Minibinder variants against Thiamine S protein

The target is Thiamine S protein from Methanomicrobiaceae.

Target sequence: MKLKIKFFARFAEIFPKETDFEYDGENTVYDALKMFCGKYPEGTESIFNQDGSFQDYVLIMHNFVRIDKDDVKAIQIVSGDEIAVYPPVAGG

Starting binder sequence: SSFMNRVFRTPHDRQVVREFEDKLDDALSKGKSEREVRELAERFDAKVEDPQDRRNFRRFAEEILQ

Folding the sequences together gives this model.
Amino acid sequence: MKLKIKFFARFAEIFPKETDFEYDGENTVYDALKMFCGKYPEGTESIFNQDGSFQDYVLIMHNFVRIDKDDVKAIQIVSGDEIAVYPPVAGG
Amino acid sequence: SSFMNRVFRTPHDRQVVREFEDKLDDALSKGKSEREVRELAERFDAKVEDPQDRRNFRRFAEEILQ
Repeated sequence: MKLKIKFFARFAEIFPKETDFEYDGENTVYDALKMFCGKYPEGTESIFNQDGSFQDYVLIMHNFVRIDKDDVKAIQIVSGDEIAVYPPVAGG
Repeated sequence: SSFMNRVFRTPHDRQVVREFEDKLDDALSKGKSEREVRELAERFDAKVEDPQDRRNFRRFAEEILQ
């Protein structure tokens, strides 16, 4: 399947800002990001904790909707989907 | 081929969203405050023309600002 993967702000120092990613693994947001991030130096540890969960300071959007980190392994993806990764907005 | 084309119906509004994303990236890189990001989103909301696209844009902006 083809996914569009975007990274904003500090994440664009580690990953390309926008990639058309050809992916043939498990059909979840979690598994797609795990595979994509693993292709880059320091990529996995910039996004994931050692236990495999997403870090607290990582916002994940699936098709322009913020996803709950407790649900990422249940959220299904299809070809043409977009995943975007942001840092949180700075507190006031 | 992106999901953008399925959510935002008009070419004009898709361009508005793409421009918003570019400005958002810059704002987040500079550590802009929640107030500044909200003001940015409001400026781009005013540029969205299709009512359905505007509802989807507002939803997107709200997800960022939570």

All structures and binding effects described here are computed predictions, not measurements.

1. Does E21->D + S33->L sacrifice binding strength? Yes, predicted strength falls sharply. On the binder's second helix, the shorter D21 keeps glutamate's salt bridge to target K6 and its packing against target F8. Loop residue 33 only grazes the target as either serine or leucine. These contacts do not explain the loss. The starting design remains the template, the best design so far, on which each step is built.

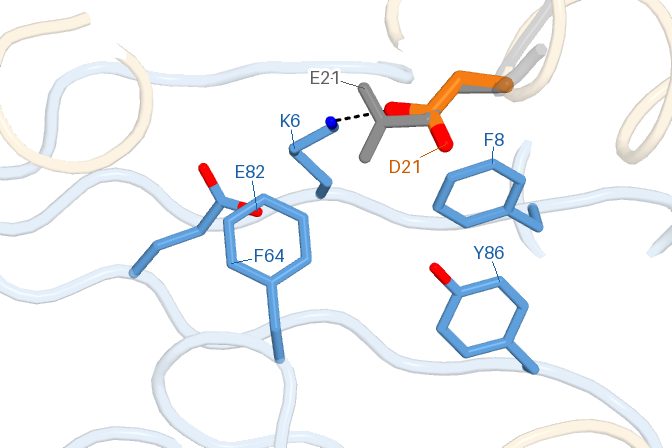
E21->D near target K6, F8, F64, E82 and Y86, with the old side chain gray, the new one orange and target residues blue. The close-ups each come from a single predicted structure, whose polar contacts are dashed; only those that persist from model to model count as bonds in the text.

2. What does D25->I do to binding? It greatly weakens predicted binding. In the template, D25 lies against target F8, hydrogen-bonds to the backbone of target A9 and forms a salt bridge with target K17. The variant cannot be placed reliably on the target, plausibly because a hydrocarbon side chain supplies neither polar interaction.

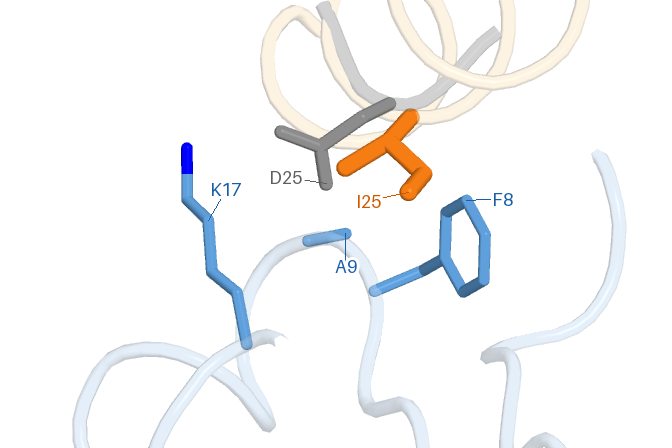
D25->I laid onto the template's pose, with target F8, A9 and K17.

3. What impact does R6->K have on binding strength? Predicted strength is essentially unaffected. R6, on the first helix, only brushes target D81, and lysine keeps the positive charge without finding a lasting partner. There seems to be little to lose here, and the template keeps R6.

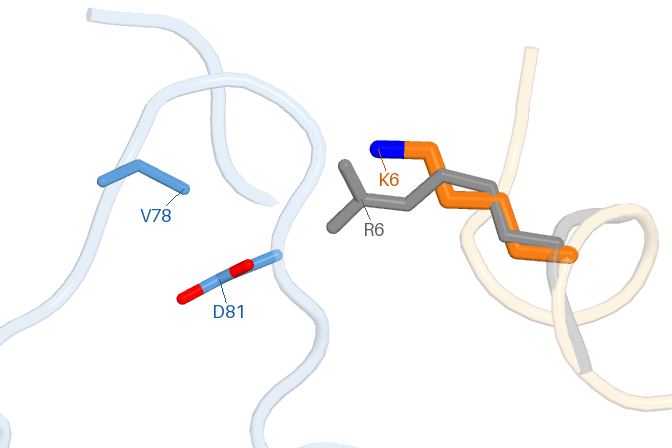
R6->K beside target V78 and D81.

4. Is there any binding benefit from L28->A + F60->A? None, the pair is a large predicted liability. Binder L28 normally rests on target P87 and V89, and binder F60 on target M61 and F64. With both trimmed to alanine, no dependable bound arrangement emerges. Lost hydrophobic packing is the likely cause, though each mutation's share is unknown.

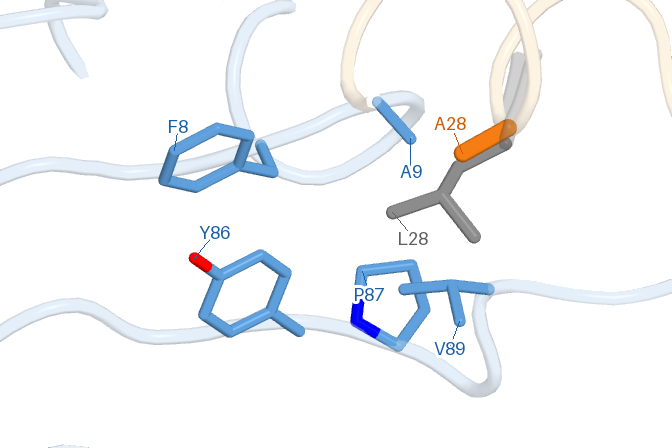
L28->A with target F8, A9, Y86, P87 and V89.

5. Does E63->D cost binding strength? No, predicted strength is preserved. On the fourth helix, E63 touches target M61, V65 and R66. Aspartate gives up V65 but forms hydrogen bonds with R66, while binder I64 picks up target M61. The changes appear to balance, and the template keeps E63.

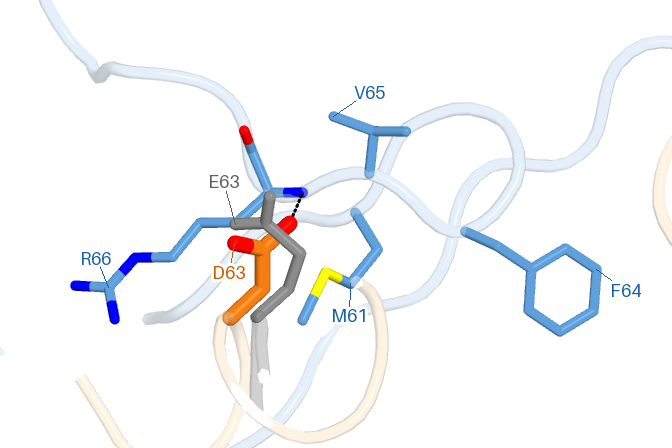
E63->D beside target M61, F64, V65 and R66.

6. What does M4->G + V17->R do to binding? It weakens modelled binding severely. Glycine removes M4's packing against target F64, and neighboring binder F3 loses its packing on target N63 and F64. R17 reaches F64 and pairs with target E82, but sits near the like charge of target K6. Flexible glycine may loosen the first helix, although neither mutation is tested alone.

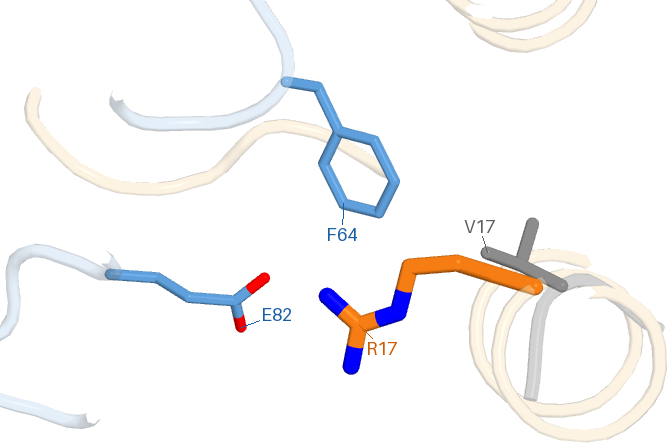
V17->R with target F64 and E82.

7. How does D25->P affect binding strength? Predicted strength decreases greatly, and the binder's position on the target becomes uncertain. Proline cannot reproduce aspartate's links to target A9 and K17. It also lacks the backbone NH that a helix uses for hydrogen bonding, so it may distort the second helix as well.

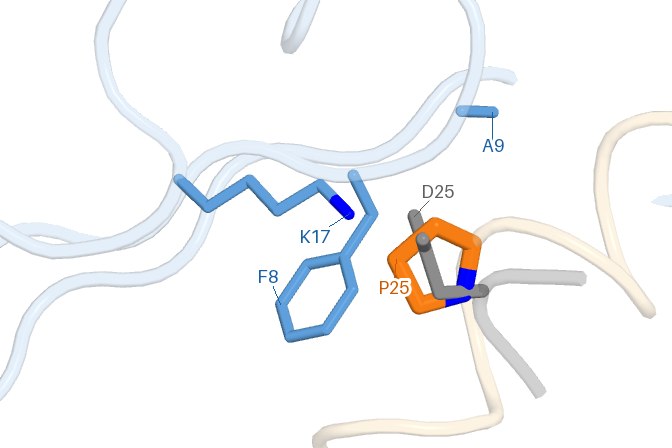
D25->P near target F8, A9 and K17.

8. Does any benefit come from D25->R + S29->W? None, predicted binding is far worse, with no reliable model of the complex. Arginine puts a positive charge where aspartate pairs with target K17, and bulky tryptophan replaces a serine that just skims target A9. Losing D25 could be enough, given steps 2 and 7, but W29 may contribute.

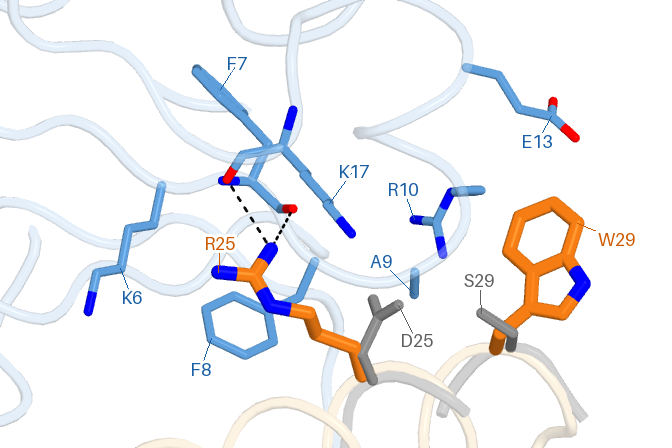
D25->R + S29->W with target K6, F7, F8, A9, R10, E13 and K17.

9. Does S29->I + F60->I sacrifice binding strength? Yes, predicted strength drops. I29 now packs against target A9, while I60 keeps target F64 but loses target M61. Contacts around F64 also shift, as binder V7 and R59 engage it and binder M4 and F8 let go. A broad aromatic ring may fill this patch better than branched isoleucine, though the paired mutations leave that open.

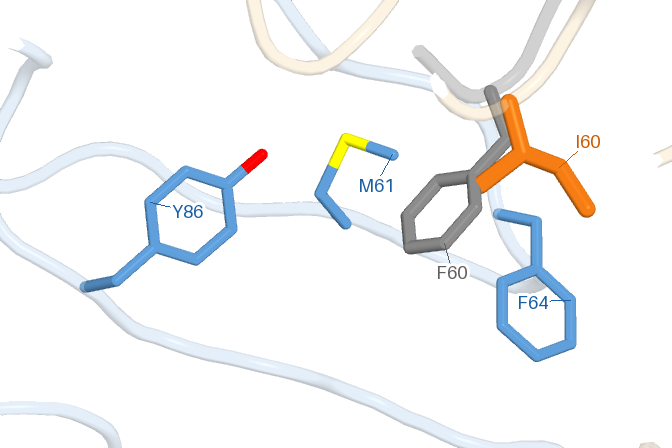
F60->I against target M61, F64 and Y86.

10. What happens to binding with E21->D + D25->Q? It is predicted to weaken greatly, and the variant finds no convincing placement. Glutamine can hydrogen-bond, but it is longer than aspartate and has no charge to offer target K17. E21->D also features in the loss at step 1, so either mutation, or both, could be responsible.

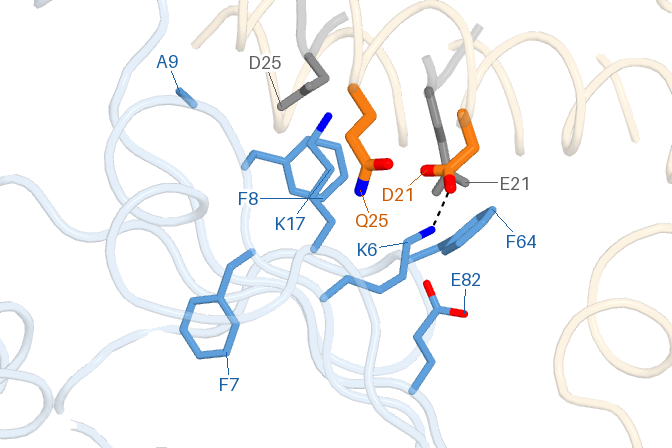
E21->D + D25->Q among target K6, F7, F8, A9, K17, F64 and E82.

11. What is the impact of S2->E + K32->I on binding strength? Computed strength decreases. Binder residue 2 moves from target K4 to target G80, and binder S1 takes over the K4 contact and hydrogen-bonds to target E82. Loop residue 32 stays at the fringe of target V89 and A90. This reshuffling offers no clear reason for the decline.

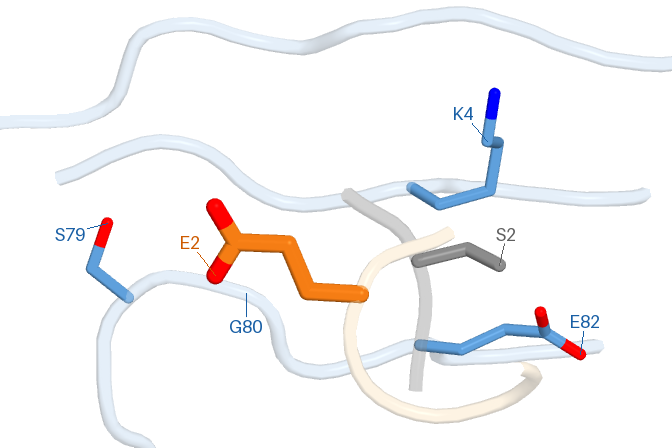
S2->E near target K4, S79, G80 and E82.

12. Is there any binding benefit from V37->E? None, it is a major predicted liability. On the third helix, both side chains meet target V89, and the variant even adds packing through binder E34 and I64. The probable trouble is chemical: a carboxylate pressed against valine gives up some of its surrounding water and gets no polar partner in return.

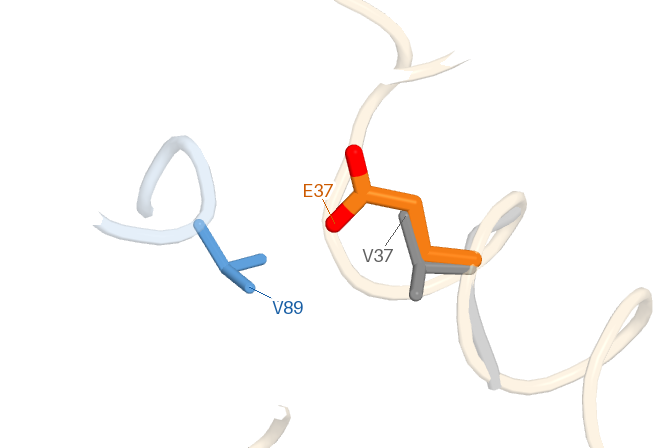
V37->E against target V89.

13. Does E34->Q give up binding strength? No, predicted strength is about the same. Binder residue 34 hydrogen-bonds to target A90 backbone to backbone, which presumably explains why its charge is dispensable. Glutamine adds packing against target V89 without a clear gain, so the starting design is still the template.

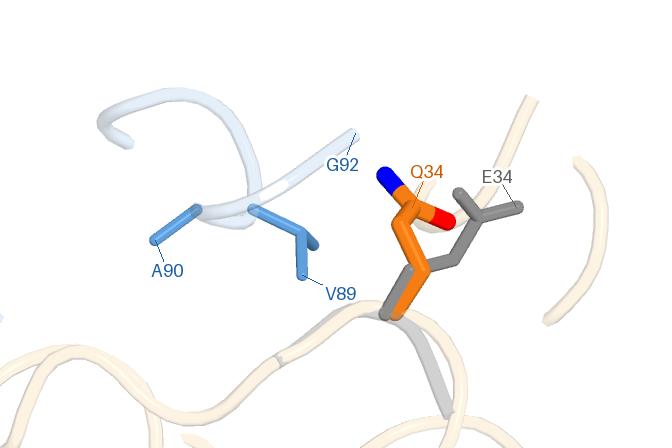
E34->Q beside target V89, A90 and G92.

14. What does E21->R do to binding? It strengthens predicted binding. Glutamate pairs with target K6 but lies close to the negative target E82. Arginine reverses this, bridging to E82 while sitting near the positive K6. It keeps target F8, adds packing on target K6 and F64, and hydrogen-bonds to target Y86. Binder V17 and I64 also settle against the target. Since either charge meets both attraction and repulsion here, arginine's reach and extra contacts probably make the difference. R21 enters the template.

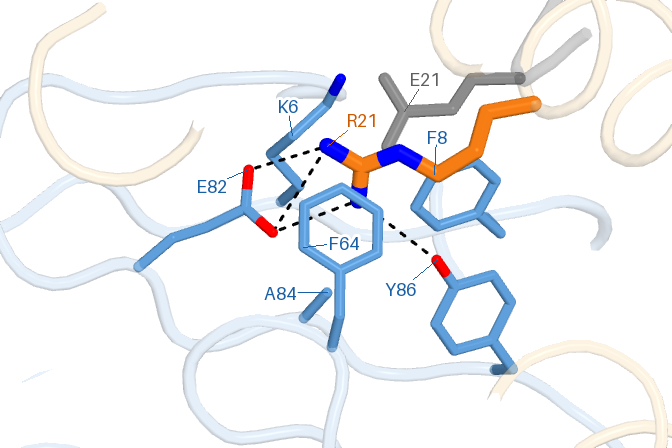
E21->R among target K6, F8, F64, E82, A84 and Y86.

15. How does E34->R + E63->G affect binding strength? Predicted strength increases. In this template residue 34 only skims the target's C-terminal tail, and arginine does much the same. G63 loses glutamate's side-chain contacts with target V65 and R66 but keeps a hydrogen bond from its backbone to R66, while binder R59 comes to rest on V65. The contacts do not reveal which mutation helps, and both join the template.

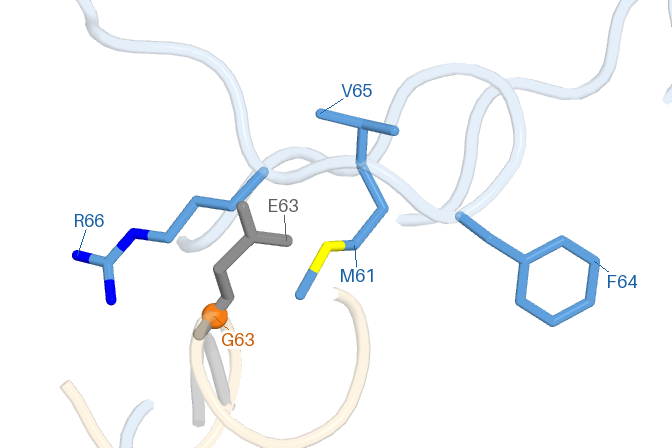
E63->G beside target M61, F64, V65 and R66.

16. Does binding gain anything from F3->A? Yes, there is a predicted benefit. Alanine gives up target F64 but still touches target N63 and E82, and its backbone hydrogen-bonds to that of target G80. Binder V7 gains packing on N63, and binder R21 on target K6. The smaller side chain may let the first helix sit more snugly. The template now carries A3.

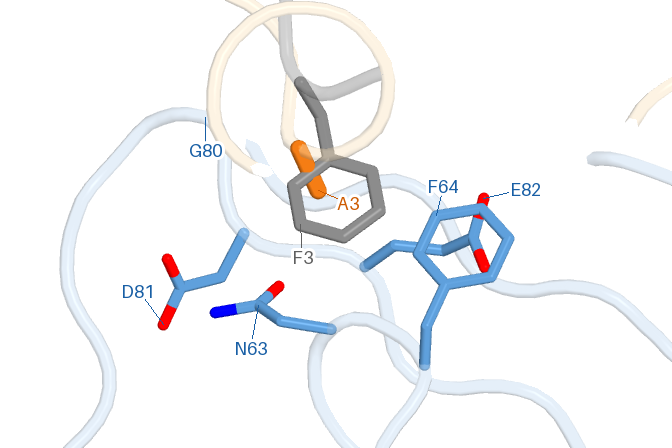
F3->A with target N63, F64, G80, D81 and E82.

17. Does V7->E sacrifice binding strength? No, modelled strength is preserved. Glutamate loses valine's contact with target N63 but stays against target F64. Unlike position 37, this site may let the charged tip point into water while the carbon stem does the packing. The template keeps V7.

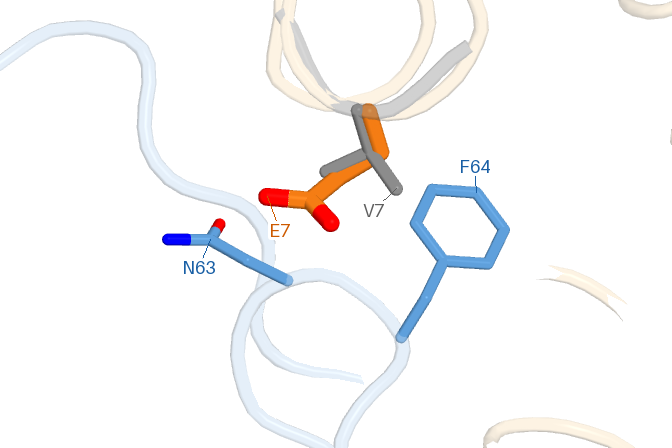
V7->E near target N63 and F64.

18. What does R34->K do to binding? Nothing notable, as predicted binding holds steady. Lysine keeps the positive charge and leans on target V89, which arginine only grazes. As in step 13, extra packing from this position seems to count for little, and R34 stays.

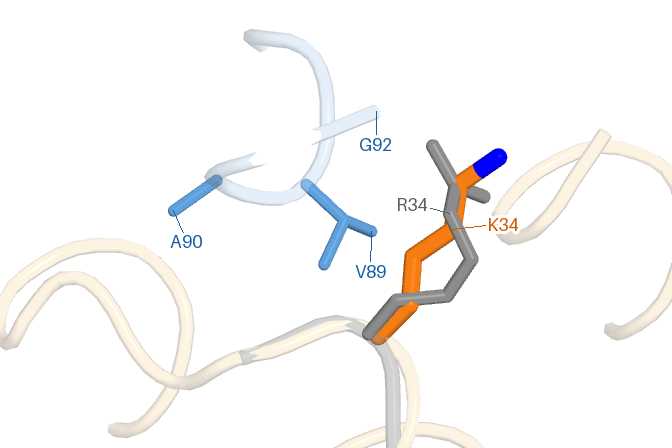
R34->K beside target V89, A90 and G92.

19. What impact does G63->Q have on binding strength? Predicted strength is about unchanged. Glutamine keeps the backbone's hydrogen bond to target R66, bonds to R66's own backbone, and packs on target V65 and R66. Binder R59 meanwhile loses V65, so the gains and the loss may cancel. The template keeps G63.

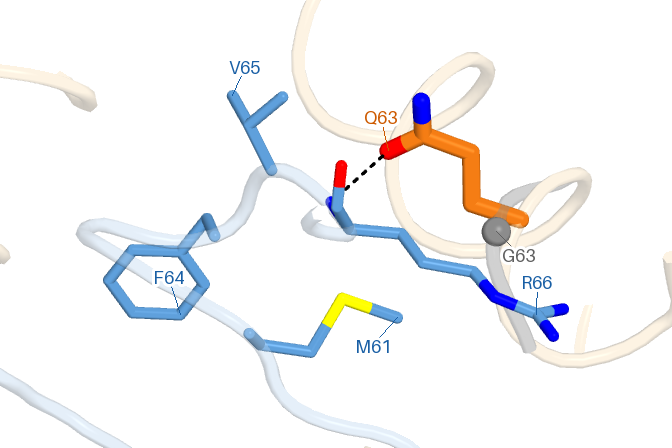
G63->Q with target M61, F64, V65 and R66.

The best design overall is the template from step 16, carrying F3->A + E21->R + E34->R + E63->G. It is predicted to bind far better than the starting design, and its interface is modelled with confidence.

Final sequence: SSAMNRVFRTPHDRQVVREFRDKLDDALSKGKSRREVRELAERFDAKVEDPQDRRNFRRFAEGILQ

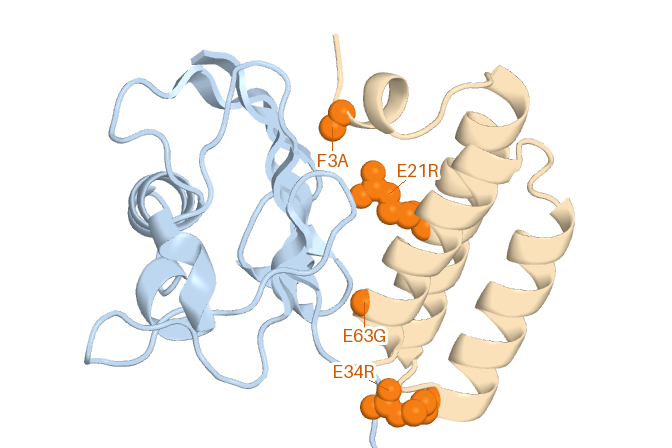
The whole final complex, with the target pale blue, the binder pale orange and the side chains that differ from the start as orange spheres.

What does this target want from a binder? The predictions favor charged anchors on the second helix, supported by hydrophobic packing. At binder position 25 they favor aspartate, which meets target K17 and the backbone of target A9. Every variant that replaces it fares far worse. At position 21 they favor arginine, which reaches target E82 and Y86 while lying against target F8 and F64.

Around these anchors, the favored side chains are nonpolar. Binder L28 and V37 cover target V89, binder F60 and I64 cover target M61 and Y86, and binder L24 also rests on Y86. Binder M4, F8, V17 and F60 gather around target F64. Of these, only V37 is mutated alone, so the case for the others rests on paired mutations or modelled contacts.

Near target G80, the predictions prefer alanine to phenylalanine at binder position 3. Positions 6, 7, 34 and 63 tolerate the single substitutions tried, and position 63 can reach target R66 through its backbone alone. The predictions argue against replacing D25 or putting an acid at position 37 and, less directly, against shrinking M4, L28 or F60. Added contacts alone do not ensure better predicted binding, since the side chain's chemistry must also suit the surface it meets.